Tuning a nanobody against a LUD domain protein

The target is a LUD domain-containing protein from Gammaproteobacteria: MSARNNILSRLRAGKANQQVASSRAELPPLARLPEAQRKARFMELMTASHADIVECTDANWQQVLQNLLAERGVRHLLMGDSDANRELQAALDAGLPALEIRLYQSAMQAPQDQSPVRGELFTNTDAGFSRAIAALAETGSLVVCTGPEEPRTVSLVPPLSIVLVREADLLSGVTELMTSRPWNPDQFGASGMPTNLLLISGPSKTADIQQTLAYGAHGPKELVVLWIGD

The starting binder is a nanobody, numbered sequentially along its chain: QVQLQESGGGLVQAGGSLRLSCAVSGIVSSIIQTYWYRQAPGKQRELVAIIFRQGLIMYADSAKGRFTISRDNTKNTVYLQMDNLKPEDTAVYYCNAQDVFDDYWGQGTQVTVSS

Co-folded model of the target and the binder:
């Protein structure tokens, strides 16, 4: 009972990765990258997957984003509809008046009710901007917690995906992600679970794509990581 | 459209095993990840396991070491192998799949573990 009861508390509240039953206390530790090596490993794997990494600071990342959008000729930008993105929209509108921004909120309706909007997203969007909650060094992956304000559509449909992540949110891997984060219903919707995670490991033409019909639905042609350093 | 059908539930004694199946039909190439959940009476629905399209797997702590999620792409089926079952594993088990836009749910399959 007690070891089993940890699952809900760990997924709904802060947890320690040391939640190990007594019979498991002597398991050999999993090999993990030392913290000092994680950034280099992440950058190596992302670059090997043909993602572009642009390092920036907390103070300048919005200007770096504006410069990137202008350099790439982005006219139609897709973002989730959140308070943070409404503030970003105001800054982007001021700096890039020709930019057209769509704040998109996913709907929980049947797919056929939204077919015209979905068709337009595939044909009239140049880039998407997403915010990752973590980067995973061991797999070279970005983690987006998706939901109504951060729809997975934003990082999967546009041909250019731009993902913001903080160096402070760099983790060794999946195990640390699952054990070091408070998972609760208020943060992750009605399920209260990390059911809304999307892993982004590179542009859509990576070798891990198995289906030809998945090109447009399984990732962007280009990925740019905006990396906010310490 | 994507449809999900769970199967493989039933009554089993503590210490036993069951294998749940989630058969996925329709436009299956659009699926980016698949989840197993469970819900015991009077409790919130909880994650059991996730399998992503890229092959990465995540387990809840209660499932780790006892349950195994897997996928057979030729049958468009995701499995949950449940070993060393305990009475606290008694729940309705649900399959959830996600594509770019939508979430899809099966109807659930009952697992009952008796002492």
């Amino acid at each position: 009972m007690s070891a089993r009861n940890n699952i809900l508390s760990r997924l709904r509240a802060g947890k320690a990765n040391q939640q190990v039953a007594s019979s498991r206390a002597e398991l050999p530790p999993l090999a993990r990258l030392p913290e000092a090596q994680r950034k280099a490993r992440f950058m190596e794997l992302m670059t090997a997957s043909h993602a572009d990494i642009v390092e920036c600071t907390d103070a300048n990342w919005q200007q770096v984003l504006q410069n990137l959008l202008a350099e790439r000729g982005v006219r139609h930008l897709l973002m989730g509809d959140s308070d943070a993105n409404r503030e970003l929209q105001a800054a982007l509108d001021a700096g890039l008046p020709a930019l057209e921004i769509r704040l998109y909120q996913s709907a929980m309706q049947a797919p056929q009710d939204q077919s015209p909007v979905r068709g337009e997203l595939f044909t009239n969007t140049d880039a998407g901007f997403s915010r990752a909650i973590a980067a995973l060094a061991e797999t070279g992956s970005l983690v987006v917690c998706t939901g109504p304000e951060e729809p997975r559509t934003v990082s999967l449909v546009p041909p250019l995906s731009i993902v913001l992540v903080r160096e402070a949110d760099l983790l060794s891997g999946v195990t640390e992600l699952m054990t070091s984060r408070p998972w609760n219903p208020d943060q992750f919707g009605a399920s209260g679970m990390p059911t809304n995670l999307l892993l982004i490991s590179g542009p859509s033409k990576t070798a891990d794509i198995q289906q030809t019909l998945a090109y447009g639905a399984h990732g962007p042609k280009e990925l740019v990581v905006l990396w906010i350093g310490d | 459209q994507v449809q999900l059908q769970e199967s493989g539930g039933g009554l089993v004694q503590a210490g036993g095993s069951l294998r749940l199946s989630c058969a996925v039909s329709g436009i299956v190439s659009s699926i980016i990840q698949t989840y197993w959940y469970r819900q015991a009476p009077g409790k919130q629905r909880e994650l059991v396991a996730i399998i992503f399209r890229q092959g990465l797997i995540m387990y809840a702590d209660s499932a780790k070491g006892r349950f195994t999620i897997s996928r057979d792409n030729t049958k468009n089926t995701v499995y949950l192998q449940m070993d060393n079952l305990k009475p606290e594993d008694t729940a309705v088990y649900y399959c959830n799949a996600q594509d770019v836009f939508d979430d899809y749910w099966g109807q659930g399959t009952q697992v009952t573990v008796s002492s």

The site has two main parts. The binder's CDR3 meets a helical patch where the target's Arg118 and Arg152 lie near Phe122, Thr153 and Leu156. CDR2 covers a hydrophobic surface formed by the target's Val174, Met178, Leu197 and Leu199, while CDR1 and the framework hold the stretch around Thr195.

All structures and outcomes here come from computer prediction, with nothing measured at the bench. Each variant is compared with the baseline, the best design up to that point.

S29R, in CDR1, leaves predicted binding about the same. The serine only grazes the target's Gln211, and the arginine ends up near Arg118, another positive charge. The binder shifts, and any repulsion has no clear net cost.

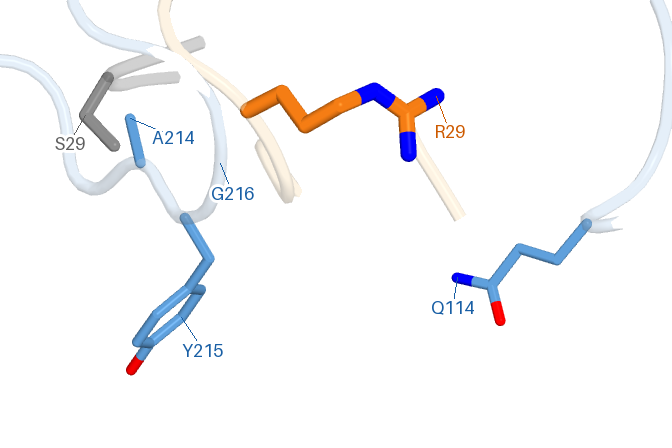
S29R near the target's Gln114, Ala214 and Tyr215, with the old binder overlaid on the new pose, the old side chain gray, the new one orange and target residues blue. Throughout, dashed lines are the polar contacts of just the one model drawn; a bond that most other predictions lack is treated as absent in the text.

With R53Q+F101Q, predicted binding is far weaker, and the binder can no longer be placed reliably. In the baseline, Arg53 of CDR2 hardly reaches the target, whereas Phe101 of CDR3 rests against Arg118, Phe122 and Thr153. Trading that ring for a polar amide is the likelier cause, though the mutations are not separated.

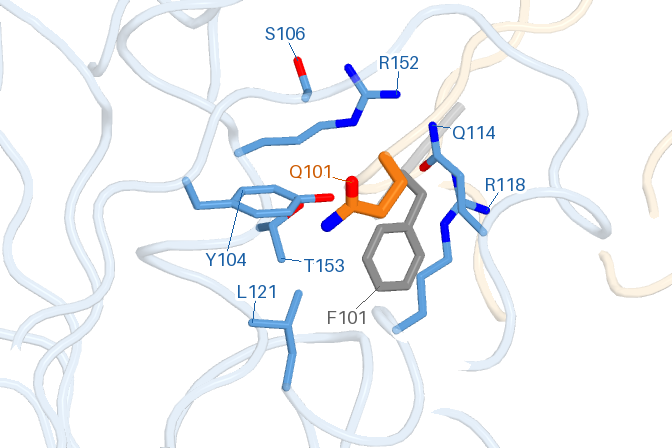
F101Q overlaid on the earlier pose, near the target's Arg118, Leu121 and Thr153.

L56I is predicted to improve binding and becomes the baseline. Leucine at this CDR2 position touches the target's Leu199, and isoleucine keeps that contact while adding Thr139. Branching closer to the backbone may fit this surface better. As the pose adjusts, the binder's Ile50 also meets Met193.

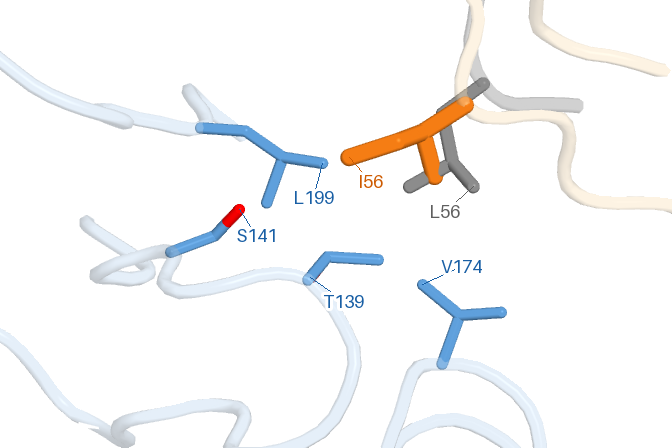
L56I beside the target's Thr139, Val174 and Leu199.

S29Q+F101W makes no real difference to the calculation, so the baseline stays. Gln29 just brushes the target's Gln210. Trp101 retains Arg118 and Thr153 but exchanges Phe122 for Leu121 and Val157, suggesting that this patch can accommodate a larger hydrophobic ring.

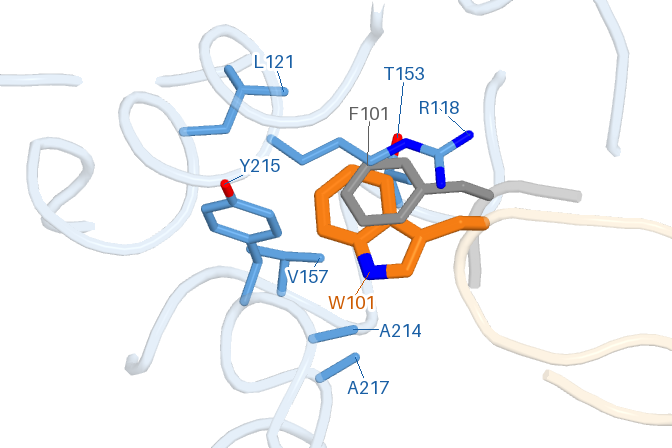
F101W among the target's Arg118, Leu121, Thr153 and Val157.

I32G+D102S is heavily disfavored by the calculation, which finds no dependable binding position. The baseline's Asp102, in CDR3, forms a salt bridge with the target's Arg118 and a backbone hydrogen bond to Arg152, and serine cannot supply the charge. Ile32 only skims Arg152, Leu156 and Leu198, but glycine could loosen CDR1, so either mutation may contribute.

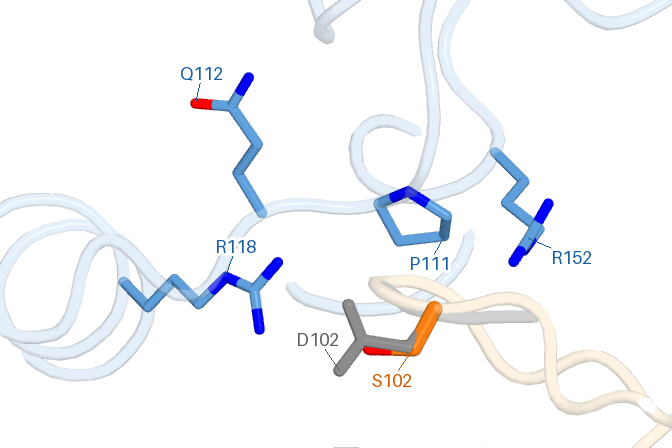
D102S overlaid on the earlier pose, near the target's Arg118 and Arg152.

Predicted binding is weaker with I56L+Q98F. The restored leucine makes no consistent contact, giving up the target's Thr139 and Leu199. In CDR3, Phe98 still leans on Arg152 but lacks the amide with which glutamine hydrogen-bonds to it. The binder also loses its contacts with Met193, so the cost may be spread over several places.

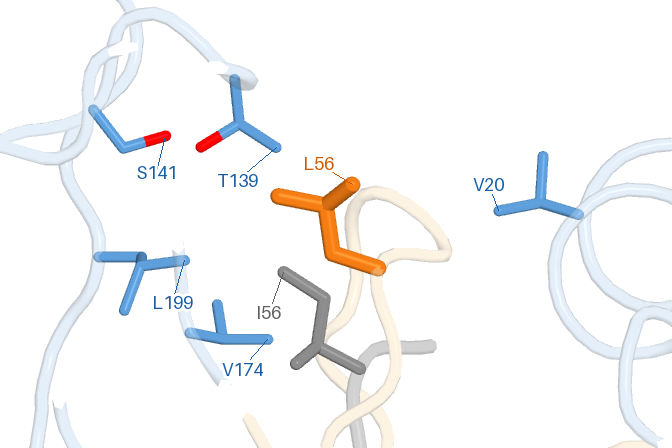
I56L with the target's Thr139, Val174 and Leu199.

I32V+I56L is also predicted to impair binding. Val32 stays at the fringe of the interface, much like isoleucine. This time Leu56 touches the target's Val174 and Leu199, but it again misses Thr139. Both reversions thus agree with the single-mutation evidence for isoleucine at 56.

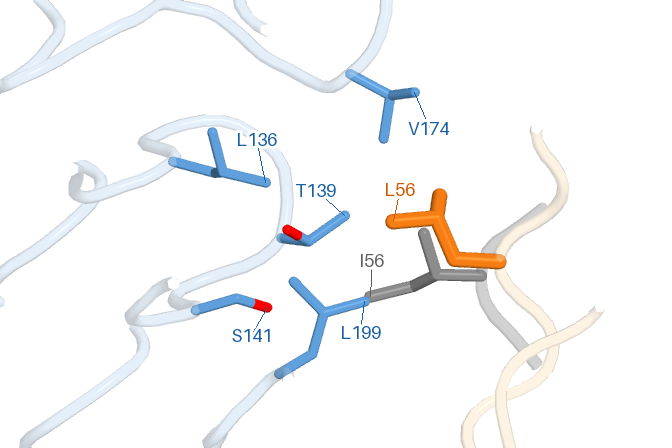
I56L near the target's Leu136, Thr139, Val174 and Leu199.

For Q54I+V100T, predicted binding is much weaker. Gln54 in CDR2 hydrogen-bonds to the target's Ser201 and the backbone of Leu199, while isoleucine finds no lasting partner. Thr100 in CDR3 keeps valine's contacts with Thr153 and Leu156, but brings a hydroxyl to a largely nonpolar spot and loses the backbone hydrogen bond to Arg152. The binder's Tyr35 also lets go of the Thr195 backbone. Losing bonds in all three loops plausibly explains the drop.

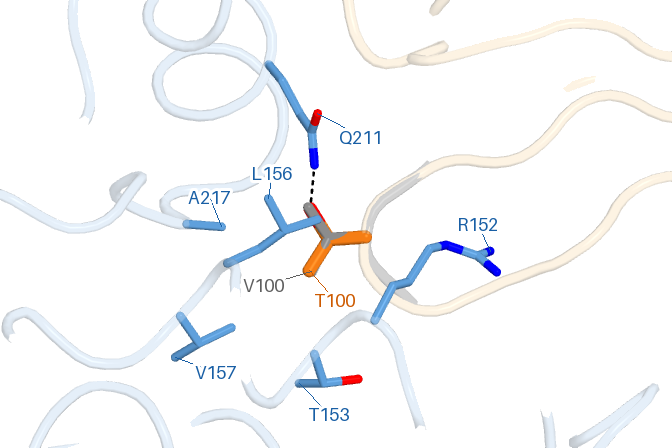
V100T beside the target's Arg152, Thr153 and Leu156.

R53H+I57L is favored by the calculation, and both CDR2 mutations are carried forward. Direct contacts do not explain the gain: neither residue at 53 engages the target steadily, and both residues at 57 only graze Val174. The effect may be indirect, since the shifted binder gains a hydrogen bond from Tyr35 to the Leu197 backbone, although its Ile50 leaves Met193.

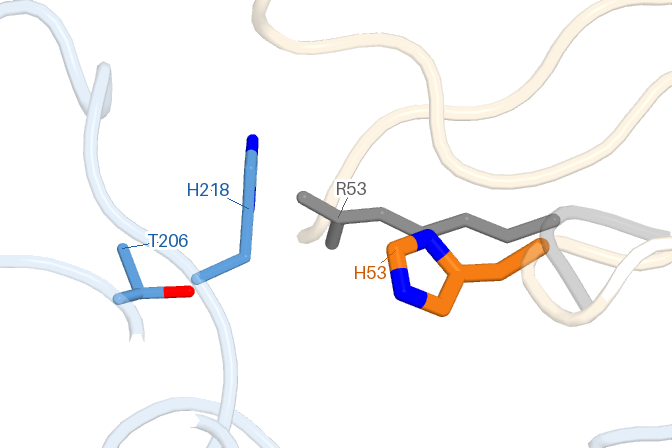
R53H with the target's Thr206 and His218.

S29G+Y59R is predicted to impair binding. In the current baseline, the backbone of Ser29 hydrogen-bonds to the target's His218, whereas Gly29 merely brushes Thr212. Position 59 in CDR2 stays peripheral, near Met178, with either side chain. Added flexibility or the new charge could be responsible, but contacts are both gained and lost elsewhere, leaving the cause uncertain.

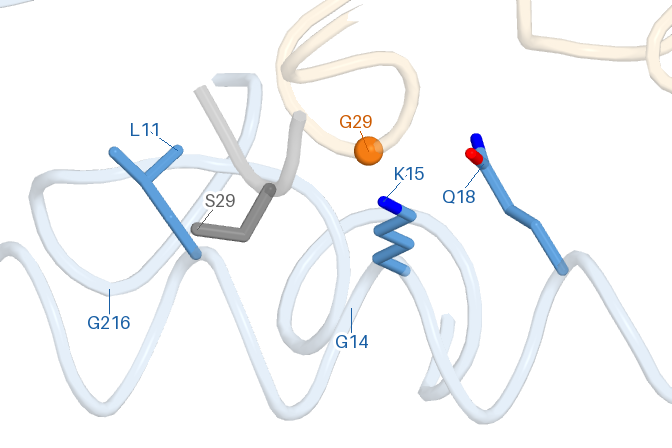
S29G with the target's Leu11, Lys15, Gln18 and Gly216.

Predicted binding holds level with S29N+S30V, and neither mutation is kept. Asn29 gives up the target's His218 for contact with Leu213 and a hydrogen bond to the Ala214 backbone. Val30 reaches Asp208, Ile209 and Thr212, where serine had no steady partner. A busier interface in this region does not necessarily earn a better prediction.

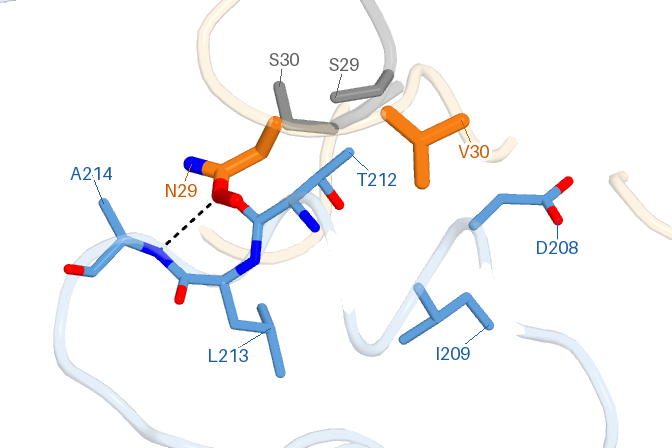
S29N+S30V near the target's Asp208, Ile209, Thr212, Leu213 and Ala214, with the old binder overlaid on the new pose.

F101H+D102S is predicted to impair binding severely, leaving no trustworthy placement. Histidine is smaller and more polar than the phenylalanine that lies against the target's Phe122, and serine again removes the charge paired with Arg118. Their shares cannot be separated, but every variant so far that loses its placement alters one or both of these CDR3 residues.

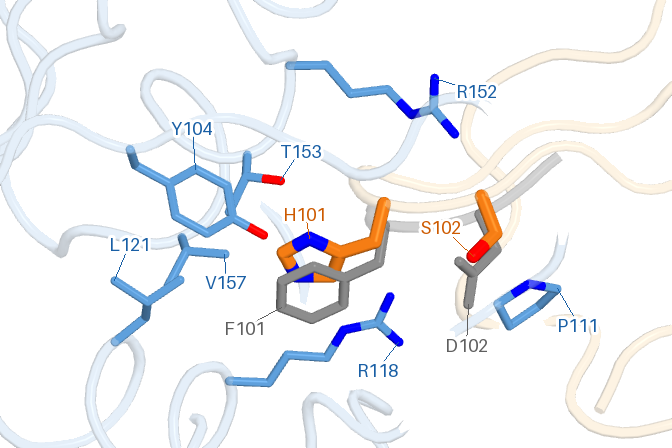
F101H+D102S overlaid on the earlier pose, near the target's Arg118, Leu121, Arg152 and Thr153.

H53R+Q98L is neutral in the calculation and is set aside. Arg53 makes only glancing contact with the target's His218. Leu98 stays against Arg152 but loses glutamine's hydrogen bonds to that residue and the Thr195 backbone. New nonpolar contacts, including the binder's Ile32 with Leu156 and Ile50 with Met193, may compensate. Neither His53 nor the bonds of Gln98 appear indispensable.

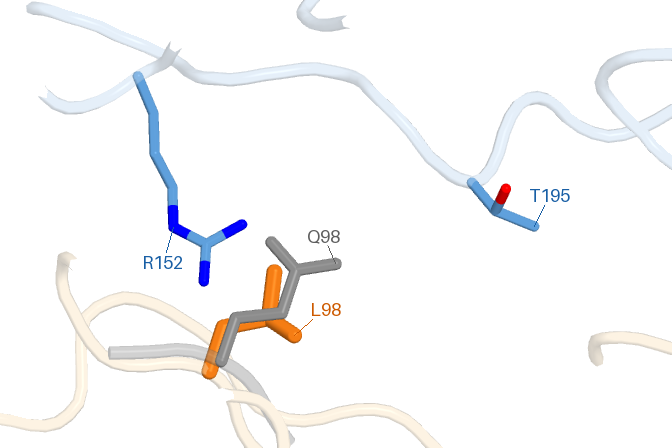
Q98L beside the target's Arg152 and Thr195.

With S30R+M58F, predicted binding is stronger, making this the new baseline. Where Ser30 had no stable contact, Arg30 lies against the target's Gln211 and forms a backbone-to-backbone hydrogen bond with Leu213. In CDR2, Met58 spans Val174, Met178 and Leu197, while the stiffer Phe58 touches only Met178. The binder resettles so that Phe52 picks up Val174, and Ser29 and Phe101 reach Ala214. The benefit may lie in this overall fit, and cannot be assigned to either mutation.

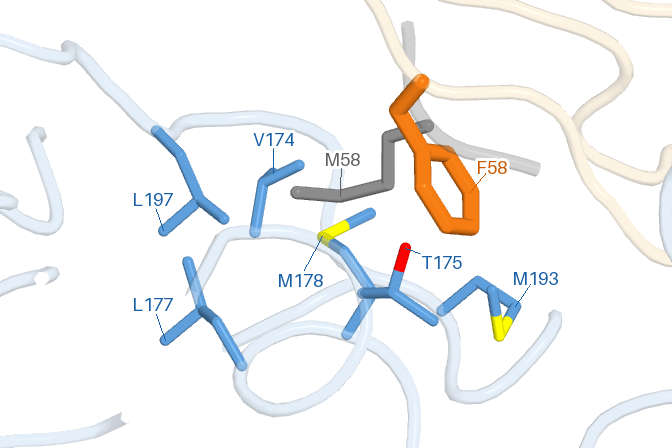
M58F among the target's Val174, Met178, Met193 and Leu197.

R30D+Q98N leaves predicted binding essentially unchanged and is not adopted. Asp30 loses the target's Gln211 and Leu213, and the shorter Asn98 touches Arg152 without hydrogen-bonding to it. New contacts from the binder's Gln54 and Ile56 may offset these losses, which cautions against treating Arg30 as an anchor.

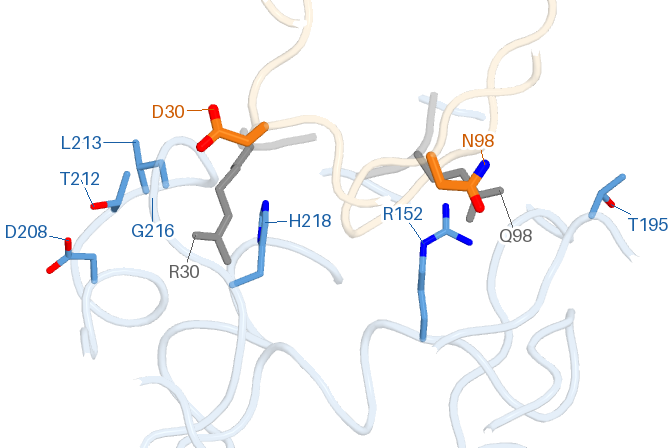
R30D+Q98N with the target's Arg152, Thr195, Thr212 and Leu213.

The best design overall carries S30R+R53H+L56I+I57L+M58F. It has a confidently modelled interface and is predicted to bind far more strongly than the start: QVQLQESGGGLVQAGGSLRLSCAVSGIVSRIIQTYWYRQAPGKQRELVAIIFHQGILFYADSAKGRFTISRDNTKNTVYLQMDNLKPEDTAVYYCNAQDVFDDYWGQGTQVTVSS

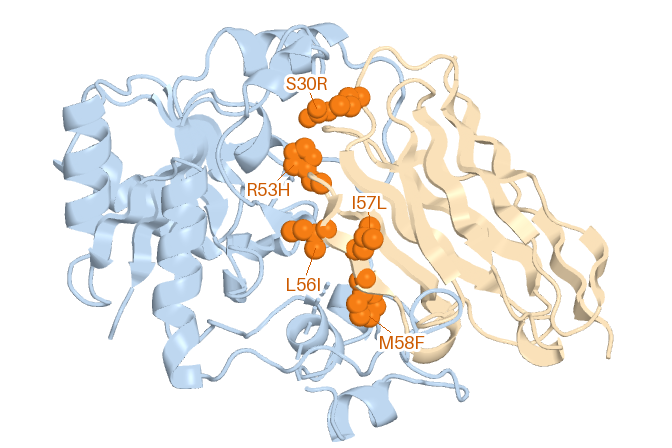
The final complex, with the target pale blue, the binder pale orange and side chains that differ from the start as orange spheres.

Against this target, the predictions favor a CDR3 that combines hydrophobic and acidic residues. The binder's Val100 covers Thr153 and Leu156, and position 101 suits a large hydrophobic ring, phenylalanine or tryptophan, beside Arg118. Asp102 and Asp103 pair with the target's Arg118 and Arg152, and the loop's backbone adds hydrogen bonds to Arg152. Polar replacements at 100 or 101 and serine at 102 are best avoided, although each is tested only alongside another mutation.

On the other side of the site, the predictions favor nonpolar CDR2 side chains: Phe52 over the target's Val174, Leu197 and Leu199, Phe58 against Met178 and, most clearly, isoleucine rather than leucine at 56, reaching Thr139. The binder's Gln33 and Tyr35 supply hydrogen bonds to the Leu197 backbone, and its framework Asp61 pairs with Arg12. Binder positions 29, 30, 53 and 98 accept several side chains, but Gly29, Gly32, Ile54, Arg59 and Phe98 appear only in disfavored pairs and deserve caution.